Interviewer: The eye goes first to a loop arginine on this target, a positive charge right beside a greasy stretch of strand. Before we get to it, what are we looking at?

Designer: The target is peroxynitrite isomerase, or possibly one domain of it, and the binder is an antibody Fv with a heavy and a light chain. Each change in binding was predicted by computation, not measured, and the structures are computed too.

Target: MVFHIDADMSPRLAPLAWMLGRWEGAGVVGYPDRESGHFGQELIATHDGREFITWTSRTWMLDEDGRPGEPYAVESGFWRPEGEDGEFVLLLAHPTGYVEQYFGARHPERPSIEMATDGILRTAGAEEYTAAKRLYGLVDGDLMWVMDMAYKGHPMTSHMSAQLKRVEG

Starting binder: VH: DVQLKQSGSSLVQPSQSLSVTCTVSGFYLDFFNIHWVRQSPGKGLEWLGVILHNGNPEYNAAFISRLSITKDNSKSQVFFKMNSLQARDTAIYYCARGFFLMNPEYSLDYWGQGTSVTVSS VL: DIQVTQTPSSLSASLGGKVTITCKTSQDIKKSLAWYQHKPGKGPRLLIHYSKILAPGIPSRFSGSGSGRDYSFSISNLEPEDIATYYCLQYRKLYTFGGGTKLEIK

Predicted complex (target, then binder):
């Protein structure tokens, strides 16, 4: 399961080195025709020395006191260098019946990357989901991200955002 | 350090337009929303609108017909324009930072210094 | 549209004392309420958000509570620097400030 943990990072991952680690924090979720909420998130980005980042994210809804409630979204996948330096593909799978491919490039002057879907596959019972955009960045030492999506017939519309702090271990 | 620095005119003739530029530093407009709020004499604070991280504005219904908020992420600037000013629009106008959806920890956490606007008759 | 009713509109209190300000909303805002201090010549200062969470650097003599449609804010051990106008802000659906409370210390 775990590869060589002490392996040096591949130079091909350098443009996203700031993303590596274990991150915990909270965010907000909303979308047209459904109630907004707050969620907690654990996000883990690791490498084993090869030319990809392993990515896992788990979220859960928060109650009014900020304590963990029901499980919410889960996603898992890989970031891989593709094309010129700083260009990446993100491959994601979701238990809700979607597989996504994103394409994007690291910002030339700051630790951030904007990703847009290049393709989405869905299982037969899944709702229409045609596009998404994600922005990830390091802001004052915190990993921040925002996501817009075109889902259930709506145009590209704000969906989620979060602020995560690096966790030791 | 997070800063919001405001510019713009301070004396406006009736029926003219107000333009205020909010220049930000220490954060990126791609991740945050910028709100506009005014404080009028005797009436207190009033929310006017917001430009979202993705560039879409949302306005207080009372102002929607004469308010335009836009931005340029590459210049770290947000542009506020309000048309057809009247004496009741005399106020101090502020820009303020917010998260694109409600952050459970913060709401409108950093504010500009304010732009005092007088509409003389 | 969420209406916010803040009371009282003004207060006068003694140094070292305690004051309480309330905000009522026209619908349940699920604790999405913040409190601000506003002094002339300065921008508003966030004191409390999410009904009761103190902003960074805010002393514990400021406190907030409430849920649903009923919220309150208190300042204990009043100091001269607390002379200001105080506002609540609901941020559940768009943004609505309360009418404000002008605090004077005599």
């Amino acid at each position: 399961m775990v590869f060589h943990i002490d392996a040096d990072m591949s130079p091909r991952l350098a443009p996203l080195a700031w993303m590596l680690g274990r991150w915990e924090g909270a965010g907000v979720v909303g979308y047209p025709d459904r109630e907004s909420g707050h969620f907690g998130q654990e996000l883990i980005a690791t490498h084993d020395g090869r030319e990809f980042i392993t990515w896992t994210s788990r979220t859960w809804m928060l109650d009014e006191d900020g304590r963990p409630g029901e499980p919410y979204a889960v996603e898992s996948g890989f970031w891989r260098p593709e094309g010129e330096d700083g260009e990446f593909v993100l491959l994601l799978a979701h238990p809700t019946g979607y597989v996504e491919q994103y394409f994007g490039a690291r910002h030339p002057e700051r630790p951030s990357i904007e990703m847009a879907t290049d393709g989405i596959l869905r299982t037969a019972g899944a709702e229409e989901y045609t596009a998404a955009k994600r922005l990830y960045g390091l802001v004052d030492g915190d990993l921040m991200w925002v996501m817009d999506m075109a889902y259930k017939g709506h145009p590209m519309t704000s969906h989620m955002s979060a602020q995560l702090k690096r966790v030791e271990g | 350090d997070v800063q919001l620095k405001q510019s713009g005119s301070s004396l406006v003739q009736p029926s003219q337009s107000l333009s205020v530029t909010c220049t930000v530093s220490g954060f990126y407009l791609d991740f945050f929303n910028i709100h506009w709020v005014r404080q009028s004499p005797g009436k207190g604070l009033e929310w006017l609108g917001v430009i979202l991280h993705n560039g879409n504005p949302e306005y207080n219904a009372a102002f929607i017909s004469r308010l335009s908020i836009t931005k340029d992420n590459s210049k770290s600037q947000v542009f506020f324009k309000m048309n057809s000013l009247q004496a009741r629009d005399t106020a101090i106008y502020y820009c303020a930072r917010g998260f694109f959806l409600m952050n459970p920890e913060y709401s409108l956490d950093y504010w500009g210094q304010g732009t005092s606007v007088t509409v003389s008759s | 549209d969420i209406q916010v009713t803040q009371t009282p509109s003004s207060l006068s209190a003694s140094l070292g004392g305690k004051v309480t300000i309330t905000c009522k909303t026209s619908q349940d805002i699920k604790k999405s309420l913040a409190w601000y201090q506003h002094k002339p010549g300065k921008g508003p200062r966030l004191l409390i958000h999410y009904s009761k969470i103190l902003a960074p650097g805010i002393p514990s003599r400021f406190s907030g509570s409430g849920s649903g449609r009923d919220y309150s804010f208190s300042i204990s051990n009043l100091e001269p620097e607390d002379i200001a106008t105080y506002y609540c802000l609901q941020y559940r659906k768009l943004y609505t400030f309360g009418g404000g409370t002008k605090l004077e210390i005599k």

Interviewer: How do you name the residues, and what does the starting design do with that arginine?

Designer: H: and L: mark the binder's heavy and light chains, numbered straight along each sequence, and a residue without a prefix belongs to the target. The arginine is R110. In the model, H:Y28 lies against it and H:D30 forms a salt bridge with it. Next door, H:F31 covers L135, Y136, G137, V139 and M144. H:H53 and H:N54 reach D148, the third heavy-chain loop runs along V28, H38 and S158 to A162, and the light chain faces the acids E35 and E64. This design is the first baseline. An edit replaces it only if the prediction improves.

Interviewer: I need a binder at least as good as the baseline. Does H:Y28D/L:Y50R/L:R92N clear that bar? H:Y28 sits against R110, L:Y50 against H38 and E64, and L:R92 has a salt bridge with E35.

Designer: No, it is predicted to fall far short, and the baseline stays. The model finds no arrangement it trusts, so there are no new contacts to read. Losing the L:R92 charge opposite E35 may contribute, but three edits came together and none can be blamed alone.

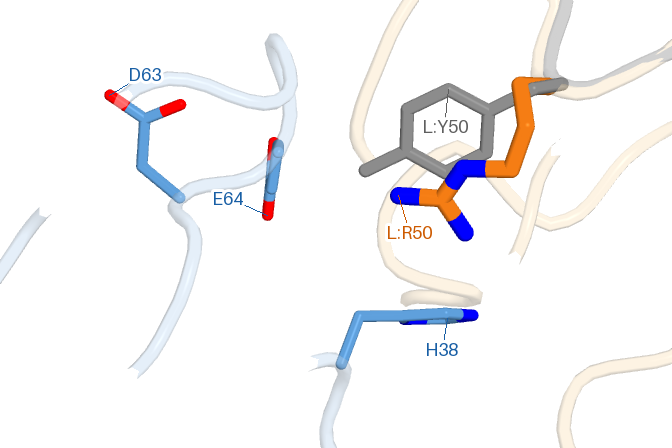
L:Y50R beside target residues H38, D63 and E64, with the old side chain in gray, the new one in orange and the target in blue. These views use one predicted model apiece and draw its polar contacts as dashes; the discussion ignores those that don't recur across predictions.

Interviewer: Does H:Y28F/H:N54L/H:F99D strengthen how the binder holds onto the target? H:Y28 is the R110 neighbor again, H:N54 hydrogen-bonds to D148 and S158, and H:F99 rests on M144, S161 and A162.

Designer: No, the predicted binding gets much weaker, so the baseline is unchanged. Again the pose can't be trusted. One plausible reason is that H:F99D puts a charge where an aromatic ring had greasy company, though the step doesn't separate that from the other two edits.

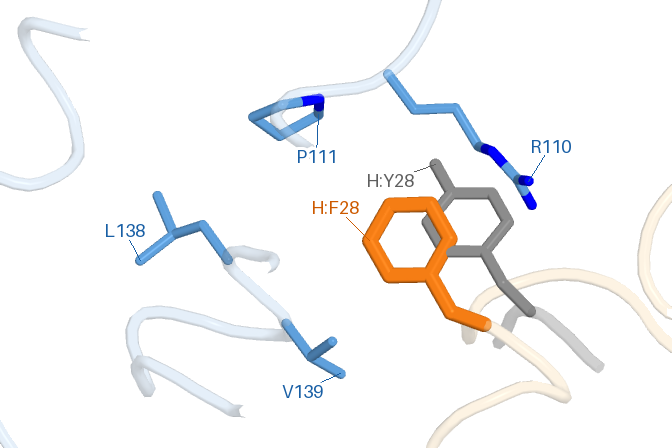
H:Y28F beside target residues R110, P111, L138 and V139.

Interviewer: Now a single edit, H:D30S. H:D30 holds the salt bridge with R110 and also touches L135. Does the edit undermine what the baseline already does well?

Designer: Yes, the prediction has it badly undermined, and the baseline stays. No reliable pose emerges. Because this edit stands alone, the drop belongs to it. The likely reason is charge: serine is polar but neutral, so it can't replace aspartate's salt bridge with R110.

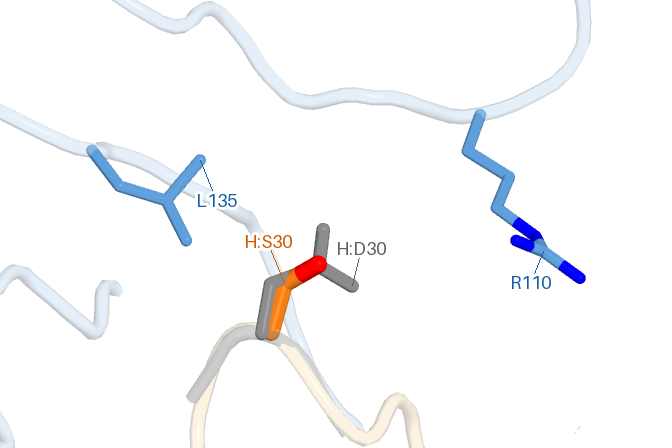
H:D30S beside target residues R110 and L135.

Interviewer: Another single edit, H:L101P. The leucine makes only slight contact with V28. Is the result at least as good as the baseline?

Designer: Yes, and it is predicted to surpass it, so H:L101P is carried forward. The contacts don't explain why. The proline has no lasting contact with the target, and the L:R92 salt bridge with E35 even disappears from the model. Proline is stiffer than leucine, so a steadier loop is possible, but that is a guess.

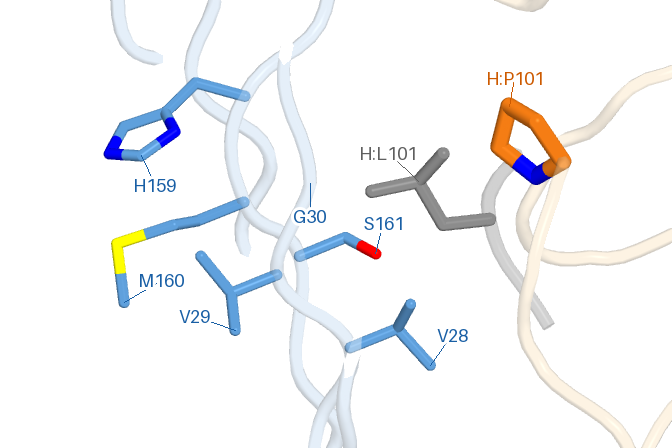
H:L101P beside target residues V28, V29, G30, H159, M160 and S161.

Interviewer: On that new baseline, does H:Y28Q/H:F31Y/L:R92Q improve the hold on the target? H:Y28 still lies on R110, H:F31 now reaches W145 as well as its earlier neighbors, and L:R92 has only a light touch on S36.

Designer: No, binding is predicted to be far weaker, and the baseline stays. There is no dependable pose to inspect. H:F31Y adds a polar hydroxyl to a side chain with mostly greasy neighbors, which may be unwelcome, but the step can't isolate it.

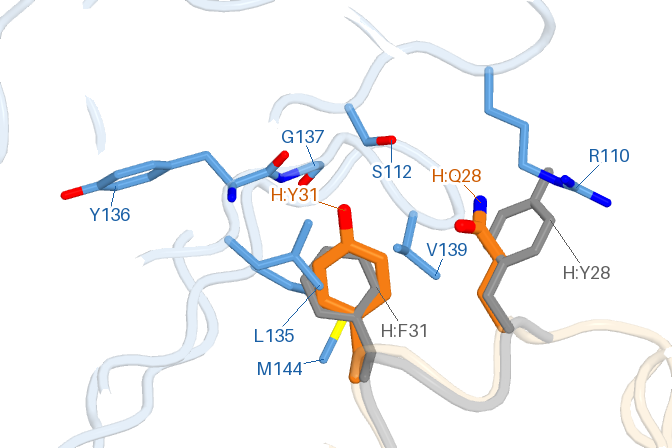
H:F31Y and H:Y28Q beside target residues R110, S112, L135, Y136, G137, V139 and M144.

Interviewer: Next is H:L52Q/H:M102S/L:K52S. Of the three old residues, only H:M102 has a steady contact, against V28. Does the edit damage what the baseline does well?

Designer: No, it is predicted to build on it, and all three edits are carried forward. H:S102 now sits against M160 and hydrogen-bonds to S161, both to its side chain and to its backbone. H:Q52 just grazes S158, and L:S52 touches nothing steadily. Elsewhere, H:N103 gains a hydrogen bond to the backbone of V29, and L:R92 recovers its salt bridge with E35. A small polar side chain seems to suit the S161 area, though the gain belongs to the whole set.

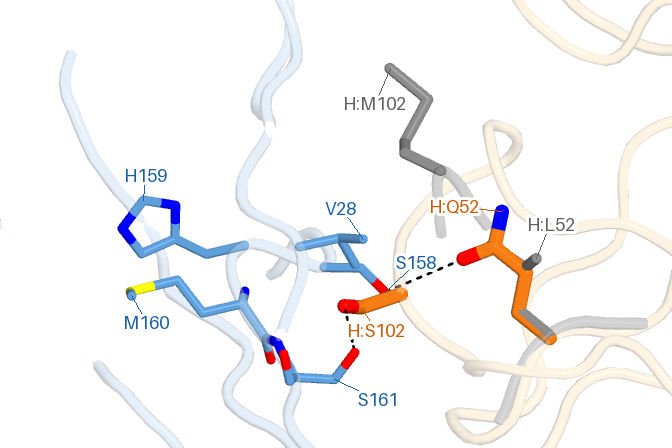
H:M102S and H:L52Q beside target residues V28, S158, H159, M160 and S161, with the old binder laid onto the new pose.

Interviewer: Does H:Y28R/H:N54F/H:F99A clear the bar set by this baseline? H:Y28 is on R110, H:N54 touches and hydrogen-bonds to D148, and H:F99 has only a faint contact with Q163.

Designer: No, it is predicted to fall far short, and the baseline stays. The pose shifts. H:F54 touches more of the target than the asparagine did, spanning E114, K133, R134, L135, V146 and D148, while H:A99 touches nothing steadily. H:R28 sits near R110 and V139, and H:D30 loses its salt bridge with R110. Two positive charges close together probably repel, but the other edits may matter too.

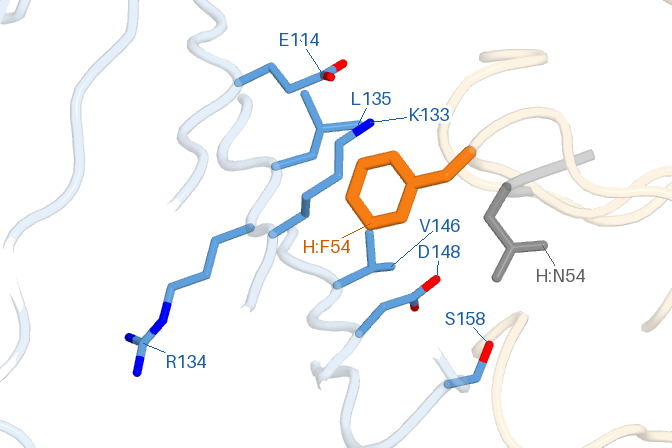
H:N54F beside target residues E114, K133, R134, L135, V146, D148 and S158.

Interviewer: Does H:F100N/H:N103S/H:Y106D strengthen the hold? H:F100 covers V28, A162 and Q163. H:N103 touches V28 and hydrogen-bonds to the V29 backbone. H:Y106 rests on V28 and H38 and hydrogen-bonds to H38.

Designer: Yes, the prediction is for stronger binding, and all three edits are carried forward. Yet these positions lose contacts: H:N100 and H:S103 each keep only V28, and H:D106 has no steady partner. Nearby, H:S102 gains a hydrogen bond to S158, and H:P104 moves against S36. Those gains may help, but the contacts don't fully account for the result or show which edit matters.

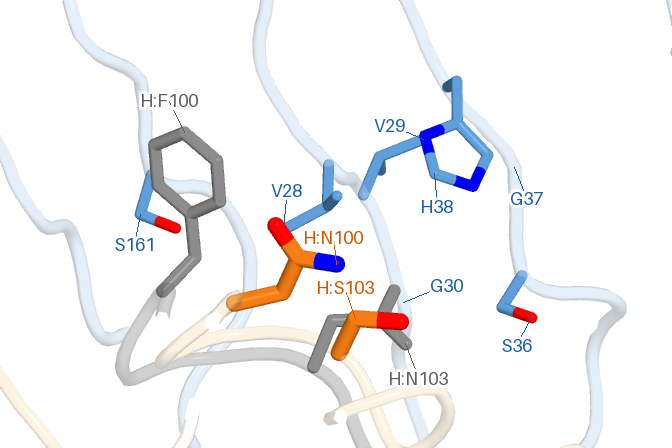
H:F100N and H:N103S beside target residues V28, V29, G30, S36, G37, H38 and S161.

Interviewer: Does H:I34V/H:S107A/L:Y95A undermine the baseline? None of the three old residues has a steady contact with the target.

Designer: No, it is predicted to keep pace, but without a gain, so the baseline stays. The new residues don't touch the target either. Some hydrogen bonds around H:S102 and H:H53 rearrange, with both gains and losses. Trimming side chains that lie away from the target appears to change little here.

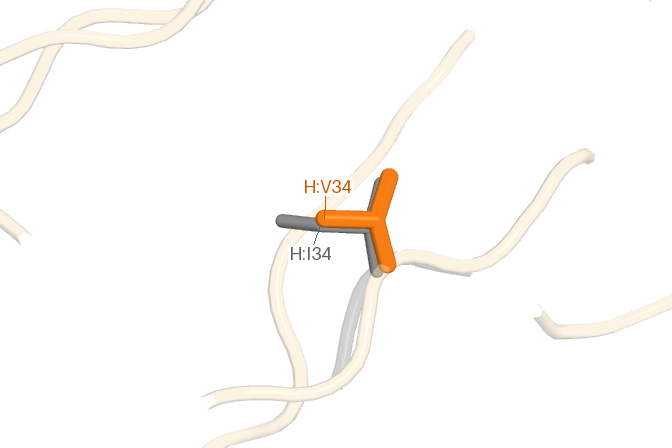
H:I34V, with no target residue close enough to be drawn.

Interviewer: H:F31E, alone. The phenylalanine covers L135, G137, V139, M144 and W145. Is the variant at least as good as the baseline?

Designer: No, it is predicted to be far worse, and the baseline stays. The model can't settle on a pose. With only one edit, the loss can be assigned to it. A charged glutamate is a poor match for the mostly greasy surface that phenylalanine covered, and that is the likely reason.

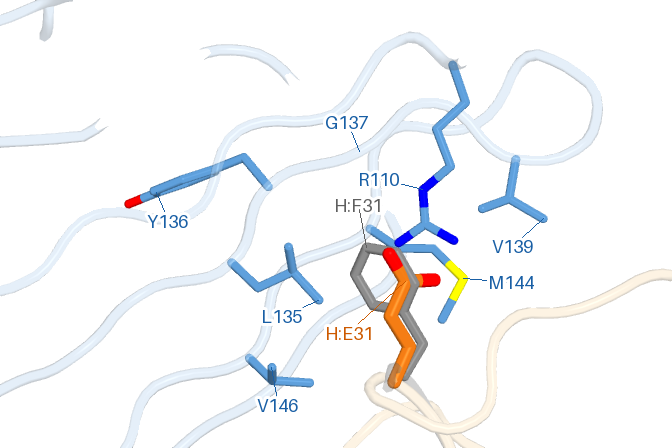
H:F31E beside target residues R110, L135, Y136, G137, V139, M144 and V146, with the variant laid onto the earlier design's pose.

Interviewer: Does H:N33A/L:L94G/L:Y95A bring a stronger hold? All three old residues lack steady target contacts.

Designer: No, predicted binding stays roughly where it was, and so does the baseline. The replacements touch nothing steadily. H:H53 and H:S102 lose their hydrogen bonds to S158 in this model, and H:S102 leaves M160, yet the overall prediction hardly moves. The contacts don't say what compensates.

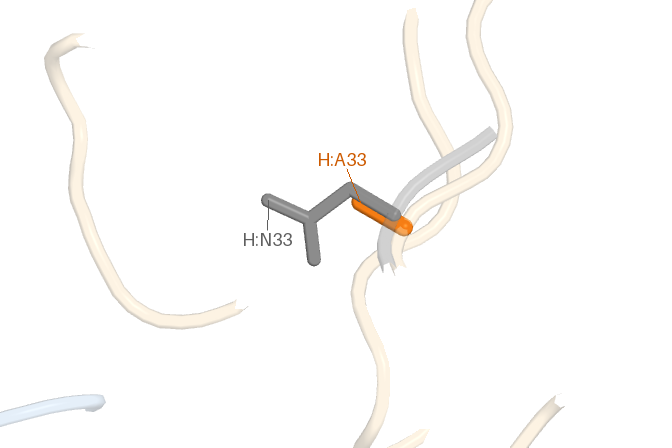
H:N33A, with no target residue close enough to be drawn.

Interviewer: H:E58Q/L:L94G/L:Y95A also changes three residues without steady contacts. Does it undermine the baseline?

Designer: No, it is predicted to keep pace, and the baseline stays. None of the new side chains meets the target. The one listed loss is L:K31's contact with E64. Removing the negative charge at H:E58 seems to cost little, plausibly because it had no partner on the target.

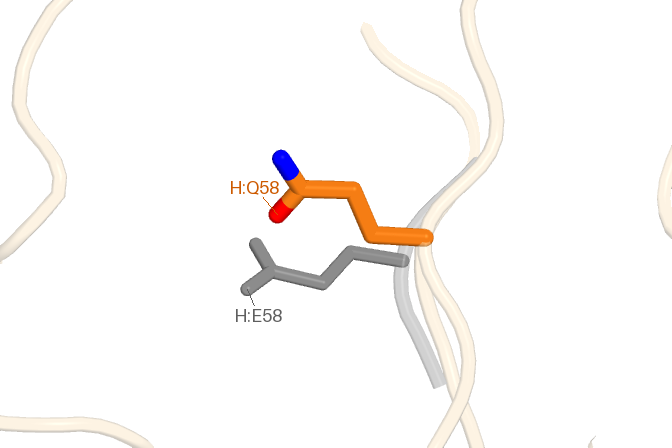
H:E58Q, with no target residue close enough to be drawn.

Interviewer: Does H:Y28Q/H:F31I/H:S102H clear the bar? H:Y28 and H:F31 hold their usual places on R110 and the greasy strands. H:S102 touches M160 and S161 and hydrogen-bonds to S158, S161 and the M160 backbone.

Designer: No, it is predicted to fall far short, and the baseline stays. H:Q28 still touches R110 and adds a hydrogen bond to S112. H:I31 loses V139 and W145. H:H102 moves to G30 and S158, giving up M160 and S161. Isoleucine is greasy but lacks phenylalanine's flat ring, so it may cover less, but the three effects remain tangled.

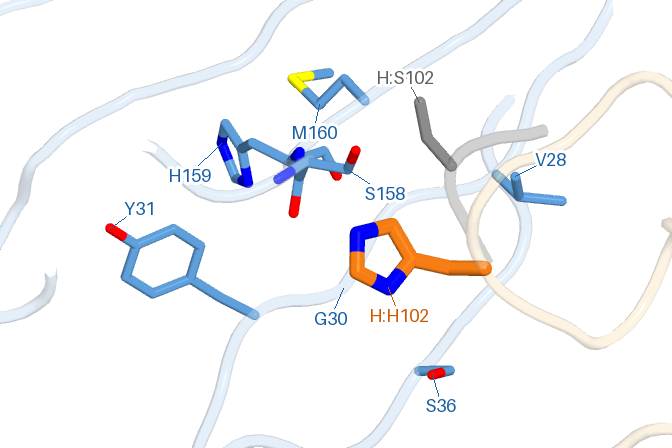
H:S102H beside target residues V28, G30, Y31, S36, S158, H159 and M160.

Interviewer: Does H:S102L/H:E105L/L:K30T strengthen the hold? H:S102 has the hydrogen bonds you just described, H:E105 has one to S36, and L:K30 only skims E35 and E64.

Designer: No, binding is predicted to be weaker, and the baseline stays. H:L102 now lies against V28, V29, S158 and H159, and H:L105 against V28, G37 and H38, while L:T30 has no steady contact. Leucine's side chain can't hydrogen-bond, so greasy contact probably replaces polar contact at a loss. The step doesn't apportion that loss.

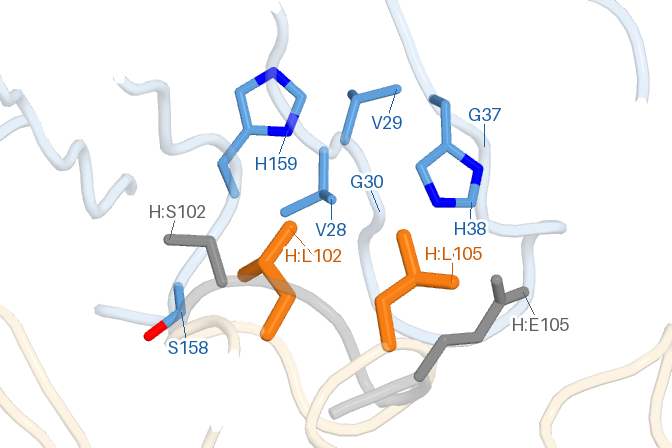
H:S102L and H:E105L beside target residues V28, V29, G30, G37, H38, S158 and H159.

Interviewer: Does H:P101L/H:S102L/H:E105S undermine the baseline? H:P101 now rests on V146 and S161, and the other two still have their hydrogen bonds.

Designer: Yes, it is predicted to undermine it, and the baseline stays. H:L101 keeps S161 but not V146, and neither H:L102 nor H:S105 holds a steady contact. The lost polar contacts of H:S102 and H:E105 are a likely part of the reason, although restoring leucine at H:101 may also count.

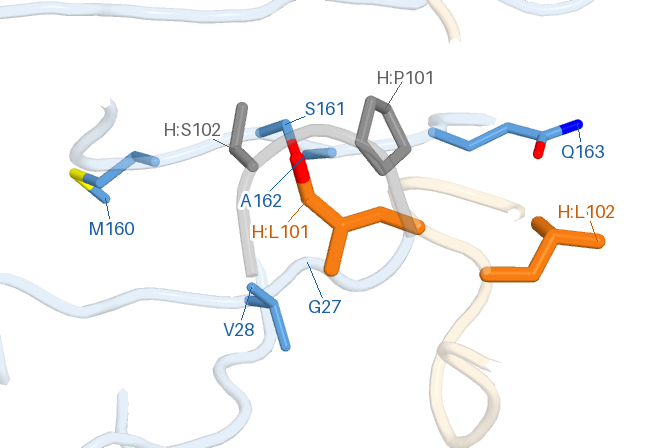
H:S102L and H:P101L beside target residues G27, V28, M160, S161, A162 and Q163, with the old binder laid onto the new pose.

Interviewer: Is H:Y28S/H:S103A/L:Y50R at least as good as the baseline? H:Y28 is on R110, H:S103 on V28 and L:Y50 on E64.

Designer: No, it is predicted to be far worse, and the baseline stays. H:S28 and H:A103 have no steady contacts, and L:R50 sits by H38 instead of E64. L:R92 gains a hydrogen bond to the S36 backbone, but H:H53 and H:S102 lose theirs to S158. Serine is probably too small to replace tyrosine's cover on R110, though the step doesn't isolate it.

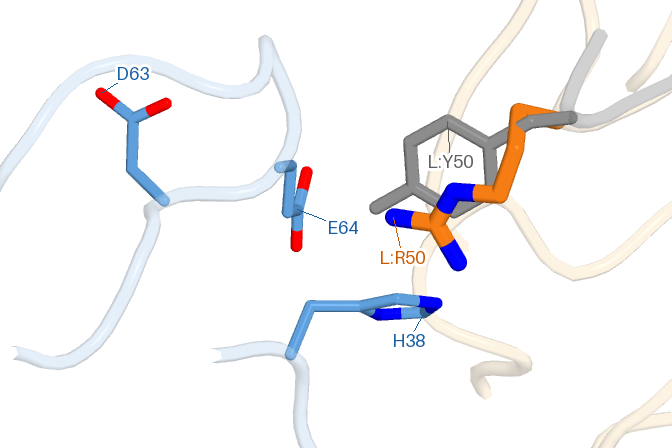
L:Y50R beside target residues H38, D63 and E64.

Interviewer: Does H:H53N/H:N100D/H:S102Y improve the hold? H:H53 touches V146 and S158 and hydrogen-bonds to S158, H:N100 touches V28, and H:S102 keeps its polar network.

Designer: No, predicted binding is much weaker, and the baseline stays. No trustworthy pose appears. Tyrosine is far bulkier than serine and may not fit where H:S102 sits, but the other two edits could share the blame.

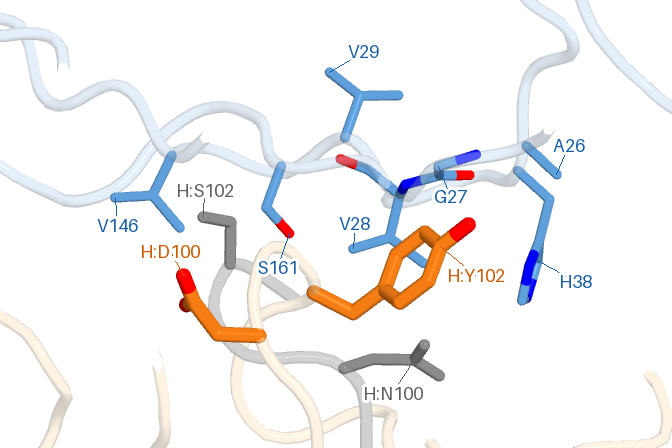
H:S102Y and H:N100D beside target residues A26, G27, V28, V29, H38, V146 and S161, with the variant laid onto the earlier design's pose.

Interviewer: So which design stands at the end?

Designer: The one that took on H:F100N/H:N103S/H:Y106D, on top of H:L101P and H:L52Q/H:M102S/L:K52S. It is predicted to bind far better than the start, with a confident modelled interface. Whether it really binds is unknown.

Final binder: VH: DVQLKQSGSSLVQPSQSLSVTCTVSGFYLDFFNIHWVRQSPGKGLEWLGVIQHNGNPEYNAAFISRLSITKDNSKSQVFFKMNSLQARDTAIYYCARGFNPSSPEDSLDYWGQGTSVTVSS VL: DIQVTQTPSSLSASLGGKVTITCKTSQDIKKSLAWYQHKPGKGPRLLIHYSSILAPGIPSRFSGSGSGRDYSFSISNLEPEDIATYYCLQYRKLYTFGGGTKLEIK

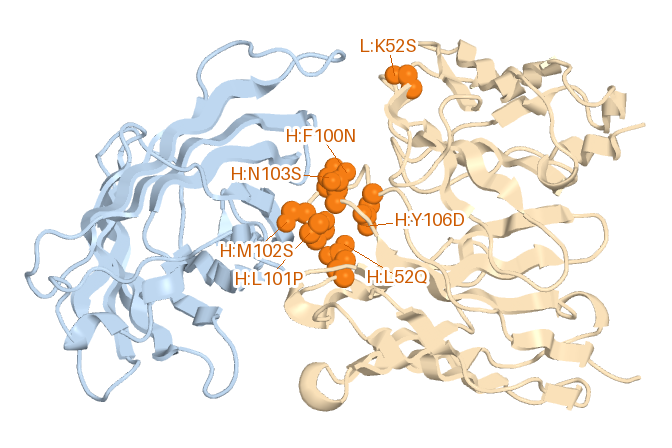
The whole final complex, with the target in pale blue, the binder in pale orange and the side chains that differ from the start as orange spheres.

Interviewer: What does this target want from a binder?

Designer: The clearest lessons come from edits tried alone. The predictions favor a negative charge at H:30 to pair with R110, and a greasy aromatic at H:31 over L135, G137, V139, M144 and W145. Avoid neutral serine at the first and glutamate at the second. They also favor proline over leucine at H:101, for reasons the contacts leave open.

The rest is less certain, because those edits traveled in groups. At H:28, tyrosine against R110 is the safest choice: aspartate, phenylalanine, glutamine, arginine and serine all appeared in much weaker groups. At H:102, small, polar serine serves S158, M160 and S161, while histidine, leucine and tyrosine came with losses. Asparagine at H:54, near D148, also looks better kept than swapped for leucine or phenylalanine.

On the light chain, the predictions favor keeping L:R92 near E35 and S36, L:K31 near E64 and D65, and tyrosine at L:50. Finally, don't just add contact. H:N54F touched more of the target in a much weaker variant, while H:F100N/H:N103S/H:Y106D touched less at its own positions and was predicted to be better.